# Fitting a minibinder to the helical face of a STAS domain

The surface this minibinder covers, on a STAS domain-containing protein from Betaproteobacteria, is largely helical. A patch of aromatic and aliphatic side chains runs across it, bordered by charged and polar groups, and the binder lays its fourth helix along that patch.

Target sequence: MEINQDKWSFSGDYTFNEIPIHIEQLNQTSIDNPIILDFTKLKNIDTSLLSFIFEIKRKANLSNQSVKLSKIPKNLINLASLYGVEKYLK

Starting binder: MKKAVEVVAYIAEIFGEPELAEKARKVETLEELREVLDELKEIKDEAVEEIEEKMKSADERGYAVLKEVKYMLEDLYEKAEKAFRKAQ

Here is the predicted structure of the unmutated complex.
Amino acid sequence: MEINQDKWSFSGDYTFNEIPIHIEQLNQTSIDNPIILDFTKLKNIDTSLLSFIFEIKRKANLSNQSVKLSKIPKNLINLASLYGVEKYLK
Amino acid sequence: MKKAVEVVAYIAEIFGEPELAEKARKVETLEELREVLDELKEIKDEAVEEIEEKMKSADERGYAVLKEVKYMLEDLYEKAEKAFRKAQ
Repeated sequence: MEINQDKWSFSGDYTFNEIPIHIEQLNQTSIDNPIILDFTKLKNIDTSLLSFIFEIKRKANLSNQSVKLSKIPKNLINLASLYGVEKYLK
Repeated sequence: MKKAVEVVAYIAEIFGEPELAEKARKVETLEELREVLDELKEIKDEAVEEIEEKMKSADERGYAVLKEVKYMLEDLYEKAEKAFRKAQ
């Protein structure tokens, strides 16, 4: 994922194979301001992205920072609905 | 007290409770804010129970998602409690 100030951009595929690299990036990243997760350029996704998004939200909460989600693709919303967690994805 | 109200209202909105968030914004006393916080705890406890029930039959990846959401809701409620304690 590409971090440009407050904007975290998710481009391309975010599936089980890609997520471990992004988790390592998250572990090395401090959240010191409110952030926006931008999904405009997402392609293929799976459940691993969904859990990763909630990891980001939890890290931000520990640092007292808000997280906004922008341009959430329909298939990610459907996946969250399958697990009954869609209401927490906003 | 106004910082505590802002935190509680924000967390109520995250929980999908806009009417409770508005109730929090209109409180005038710490006792009224305590009442809002008690309602928020009931909502959190019910949501966590639903998540825990789903975790019993989830596959490995679904379990991971549900666990992250459970912890997020618990962390958010504790944040609201902490903000209230600081306002006392």

Every structure and outcome here comes from prediction, and no affinity has been measured. Each step makes one or more swaps in the binder and is compared with the best design so far.

## 1. R61→Y

R61→Y is expected to make no real difference, so arginine stays. Both side chains lie against the target's F16 and T47, but tyrosine gives up the salt bridge to target D46. Either that bridge is worth little or the ring makes up for it.

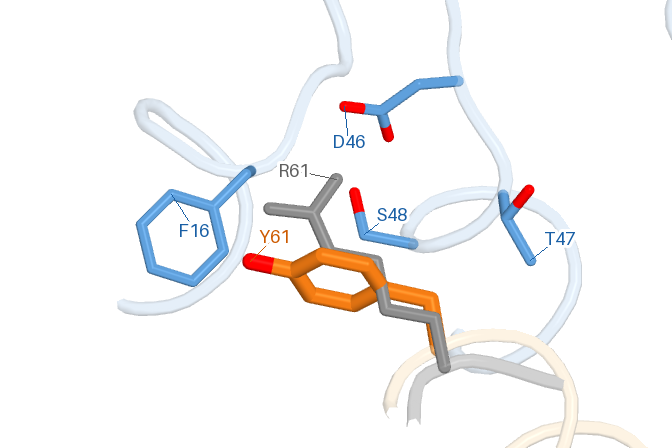
R61→Y beside target F16, D46 and T47, with the old side chain gray, the new one orange and target residues blue. In every panel, a dashed line is a polar contact in that particular model; the text goes by what most predictions agree on, which may be fewer bonds.

## 2. M72→S/L73→M

M72→S/L73→M is expected to hurt badly and is dropped. On helix 4, M72 lay against the target's R58 and Y88, and L73 also met Y88. The variant cannot be placed reliably. Serine may leave a hollow, though the swaps cannot be separated.

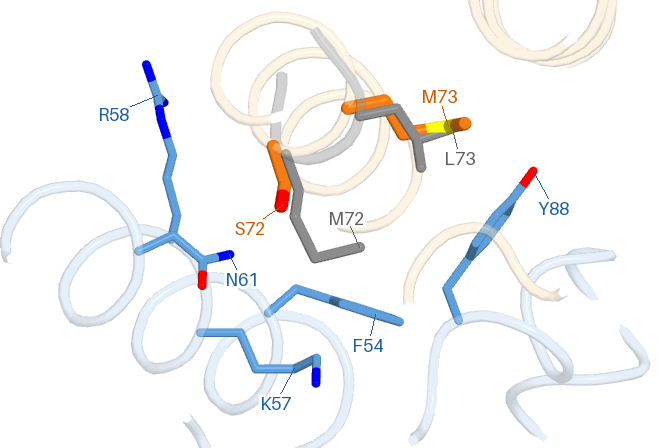
M72→S/L73→M near target F54, R58 and Y88.

## 3. V69→A/L76→I

A large setback is predicted for V69→A/L76→I, which is discarded. V69 fits among the target's F54, V85 and Y88, whereas alanine reaches only F54. I76 keeps leucine's contact with target N61, and binder V65 picks up target Y83. The thinner hydrophobic packing at 69 is the likelier cause.

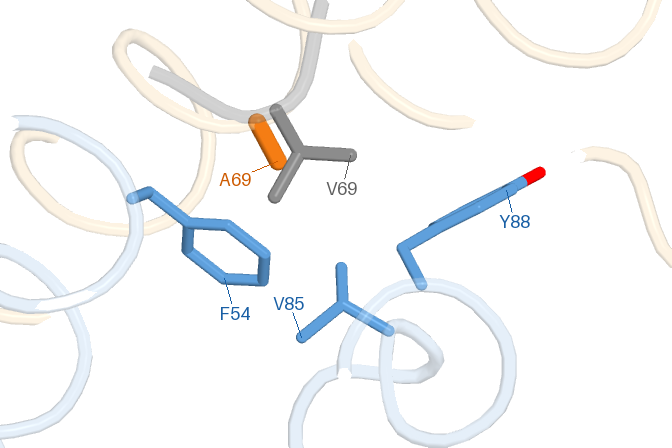
V69→A among target F54, V85 and Y88.

## 4. F15→E/G62→A/L73→P

Together, F15→E/G62→A/L73→P are expected to do serious harm, and none is kept. F15, on helix 1, only grazed the target's K87, as G62 did T47 and Y83. No dependable pose emerges. Proline could disrupt helix 4 just where it meets target Y88, making it a natural suspect.

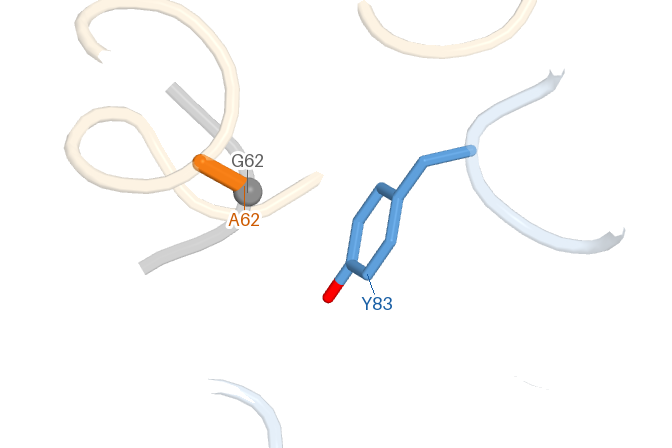
G62→A near target Y83, overlaid on the earlier design's pose.

## 5. D59→E/L73→Q

D59→E/L73→Q is also expected to hurt severely and is left behind. The binder's position becomes uncertain. D59, in a loop, hardly reached target Y83, so the more plausible problem is a polar amide replacing the leucine against target Y88.

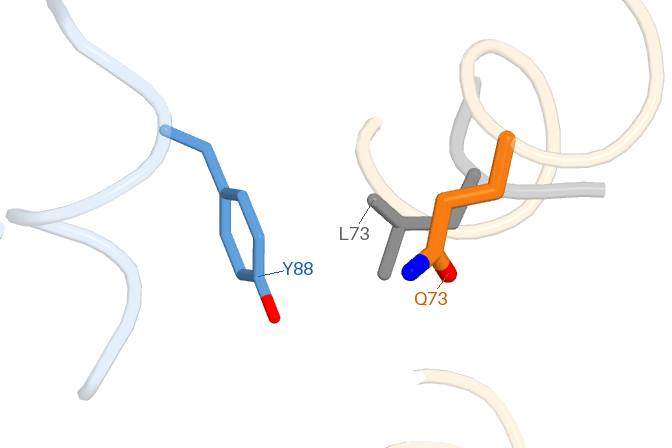
L73→Q near target Y88, overlaid on the earlier design's pose.

## 6. M72→F

M72→F is expected to help, and it becomes the best design so far. Phenylalanine keeps the target's R58 and trades Y88 for F54 and K57. A flat ring probably suits this site, where it can meet another ring and the long hydrocarbon stems of basic residues. Nearby, binder V65 shifts from target F54 to T47, and binder K79 gains a hydrogen bond to target N61.

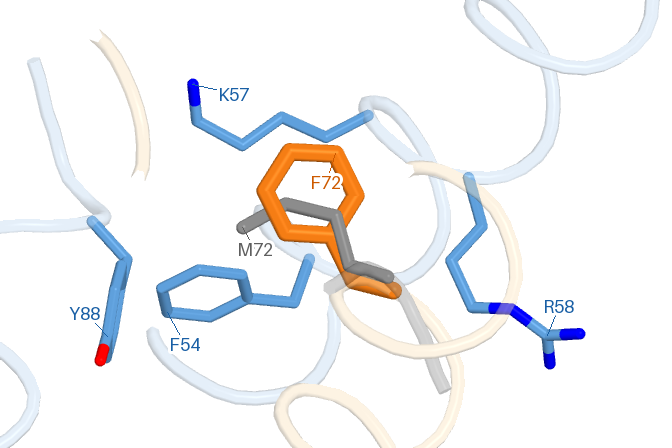
M72→F among target F54, K57, R58 and Y88.

## 7. G62→V/D75→W/K79→S

The combination G62→V/D75→W/K79→S is expected to hurt greatly and is not retained. V62 now presses against target Y83 and W75 against target L62, but the salt bridge from D75 to target R58 is gone. S79 still hydrogen-bonds to target N61, while losing lysine's bonds to that residue's backbone and to N64. The added bulk apparently fails to repay these polar losses.

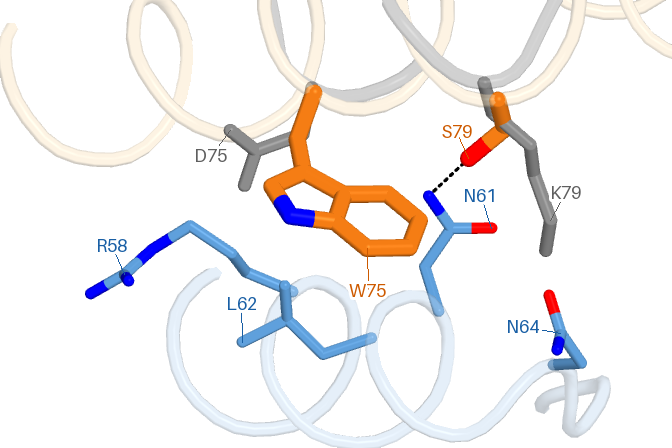
D75→W/K79→S beside target R58, N61, L62 and N64.

## 8. I14→L/L66→D

I14→L/L66→D is expected to hurt, so both revert. The original residues made only glancing contacts, I14 with the target's K87 and Y88, and L66 with Y83 and V85. Their replacements skim just Y88 and Y83, respectively. Binder K54 gains a hydrogen bond to the backbone of target Y83, while binder V65 loses target T47. A carboxylate may be unwelcome so near the hydrophobic patch.

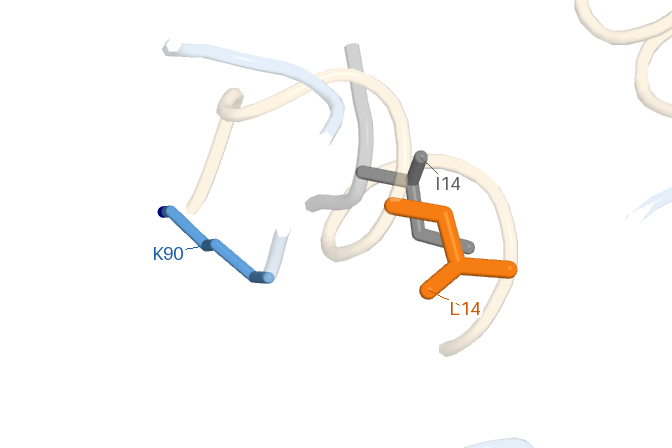
I14→L near target K90.

## 9. V65→A/Y71→L

An improvement is predicted for V65→A/Y71→L, and both are carried forward. V65 touched the target's T47, L50 and S51, while alanine keeps only S51. L71 rests against target R58, as tyrosine did, and binder E68 gains packing with target F54 and R58. Smaller side chains may let the helix settle more comfortably, and both newcomers are good helix formers, but neither can be credited alone.

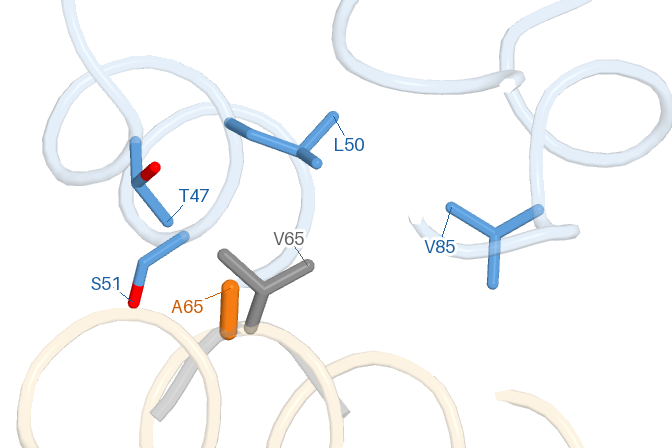
V65→A beside target T47, L50, S51 and V85.

## 10. A47→W/E68→Y/F72→E

A47→W/E68→Y/F72→E is expected to do major damage and is abandoned. The model offers no trustworthy placement. Tyrosine cannot make E68's salt bridge to target R58, and glutamate puts a charge where F72 met target F54. Tryptophan also adds bulk on helix 3, where A47 just brushed target Y88. Any of these could contribute.

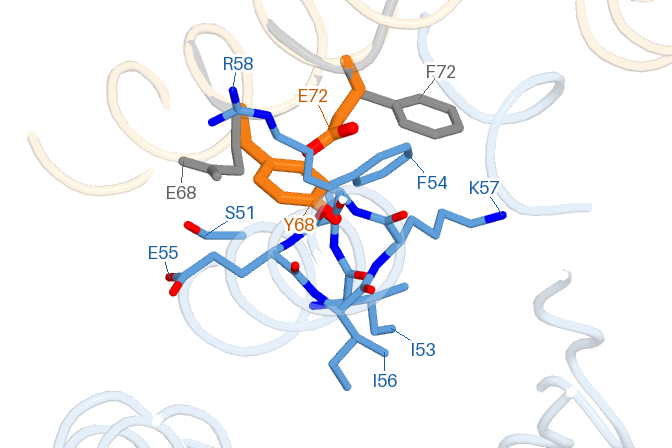
E68→Y/F72→E near target F54, E55, K57 and R58, overlaid on the earlier design's pose.

## 11. M1→L

M1→L is expected to hurt, and methionine remains. Neither residue makes lasting contact with the target from the binder's N-terminus, so the contacts do not explain this result.

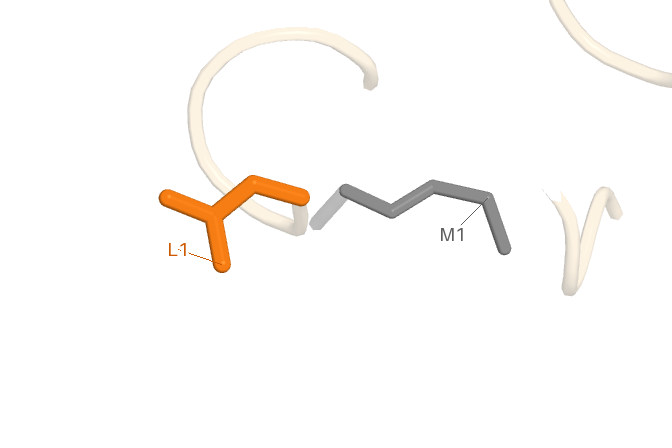
M1→L, with no target residue close enough to draw.

## 12. V69→A/F72→S

With V69→A/F72→S, predicted binding falls sharply, and the pair is set aside. A69 loses the target's Y88, and S72 loses F54 and K57. Binder E68 also loses its packing with target F54 and R58, although binder I51 now reaches target V85. Shrinking both side chains probably leaves the center of the interface underfilled.

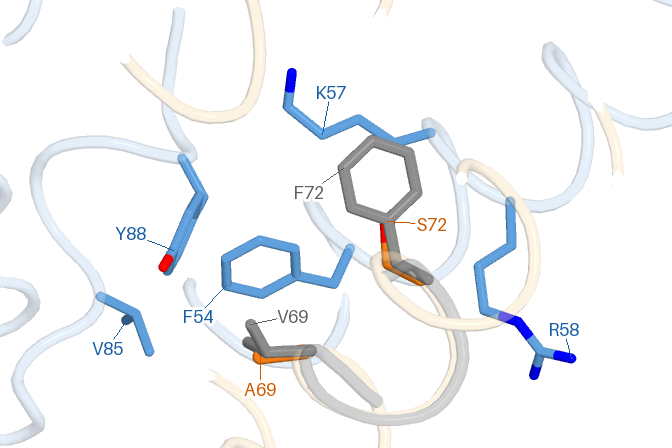
V69→A/F72→S facing target F54, K57, R58, V85 and Y88.

## 13. A47→K/E68→K/L73→F

A47→K/E68→K/L73→F is expected to hurt substantially and goes no further. E68 paired with the target's R58 while sitting near the like-charged E55. Lysine reverses that arrangement, pairing with E55 and facing R58. K47 hydrogen-bonds to target Y88 but approaches the positive K87, and F73 maintains contact with Y88. Charge repulsion may outweigh the new bonds, though the larger ring could also matter.

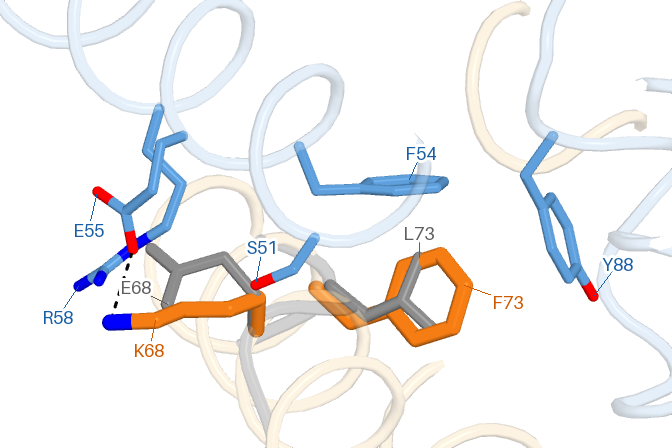
E68→K/L73→F beside target F54, E55, R58 and Y88.

## 14. K54→R/R61→K/L73→Y

The swaps K54→R/R61→K/L73→Y are expected to be very harmful and are rejected. No convincing pose remains. Binder K54, on helix 3, lay against target Y83, and R61 bridged to target D46. Both exchanges preserve charge, so suspicion leans toward the bulkier tyrosine at 73, opposite target Y88.

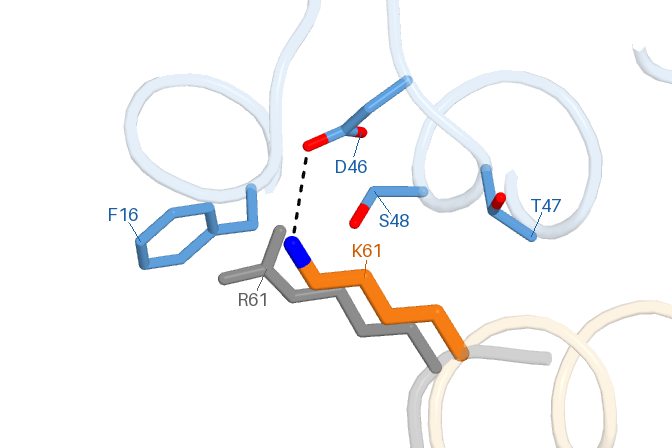
R61→K beside target F16, D46 and T47.

## 15. F15→A/L73→E

A steep decline is expected from F15→A/L73→E, so neither stays. E73 touches and hydrogen-bonds to target Y88, and binder F72 reaches that ring too. However, A15 loses phenylalanine's faint contact with it, and binder E68 loses packing with target F54 and R58. Partly burying a carboxylate may cost more than the hydrogen bond returns.

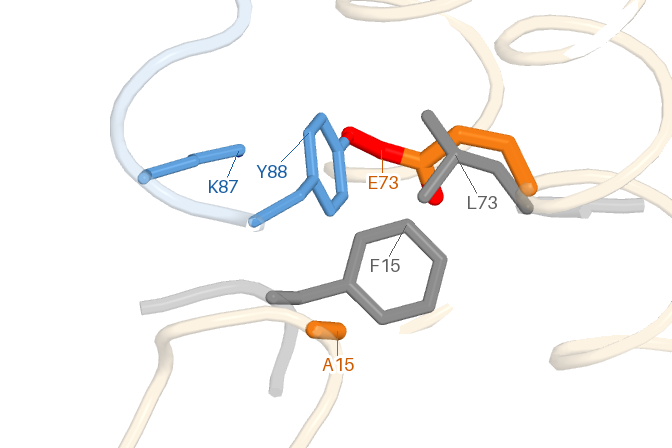
F15→A/L73→E near target K87 and Y88.

## 16. F15→M/R61→L/D75→E

F15→M/R61→L/D75→E is expected to help, and all are kept. M15 preserves the light contact with the target's K87 and Y88. L61 retains target F16 and T47 without the D46 salt bridge, echoing step 1, and the longer E75 still pairs with target R58. Binder E17 gains a salt bridge to target K87, while binder E68 shifts its packing from target F54 and R58 to S51. The benefit cannot be assigned to any one swap.

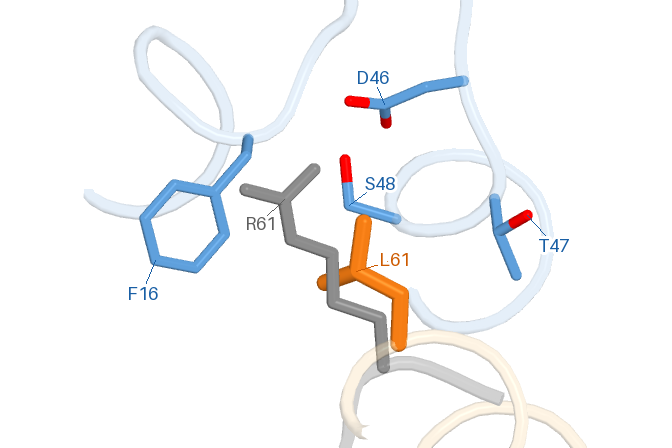
R61→L beside target F16, D46 and T47.

## What the target wants

The best design overall comes from step 16 and carries F15→M/R61→L/V65→A/Y71→L/M72→F/D75→E. It is predicted to bind far better than the start, with a confidently modelled interface.

Final binder: MKKAVEVVAYIAEIMGEPELAEKARKVETLEELREVLDELKEIKDEAVEEIEEKMKSADELGYAALKEVKLFLEELYEKAEKAFRKAQ

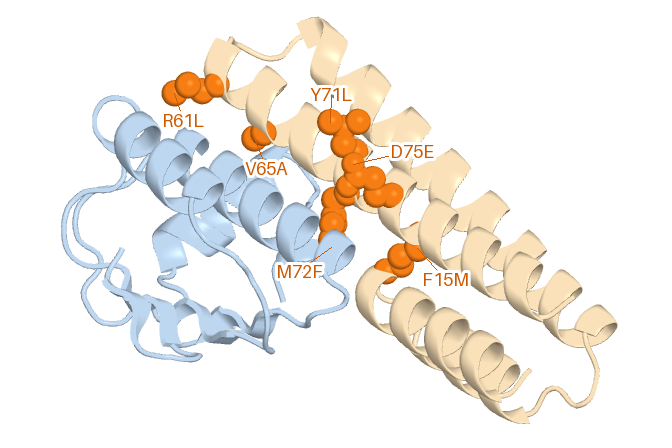
The final complex, with the target pale blue, the binder pale orange and side chains that differ from the start as orange spheres.

The predictions favor a hydrophobic center on binder helix 4: valine at 69 among the target's F54, V85 and Y88, phenylalanine at 72 against F54, K57 and R58, and leucine at 73 against Y88. Of these, F72 is the one supported by a single swap. Alanine fits at 65 beside target S51, and leucine at 71 beside target R58. Position 61 accepts leucine or tyrosine over target F16 and T47, with no apparent need for a charge.

Around that center, the favored design meets target R58 with acids at 68 and 75, pairs E17 with target K87, and extends K79 to target N61 and N64.

The predictions argue against shrinking 69 or 72, placing positive charges near target R58 or K87, and replacing L73. Every variant altered at 73 fares much worse, although each carries other swaps too, so these cautions rest on recurring patterns and chemistry.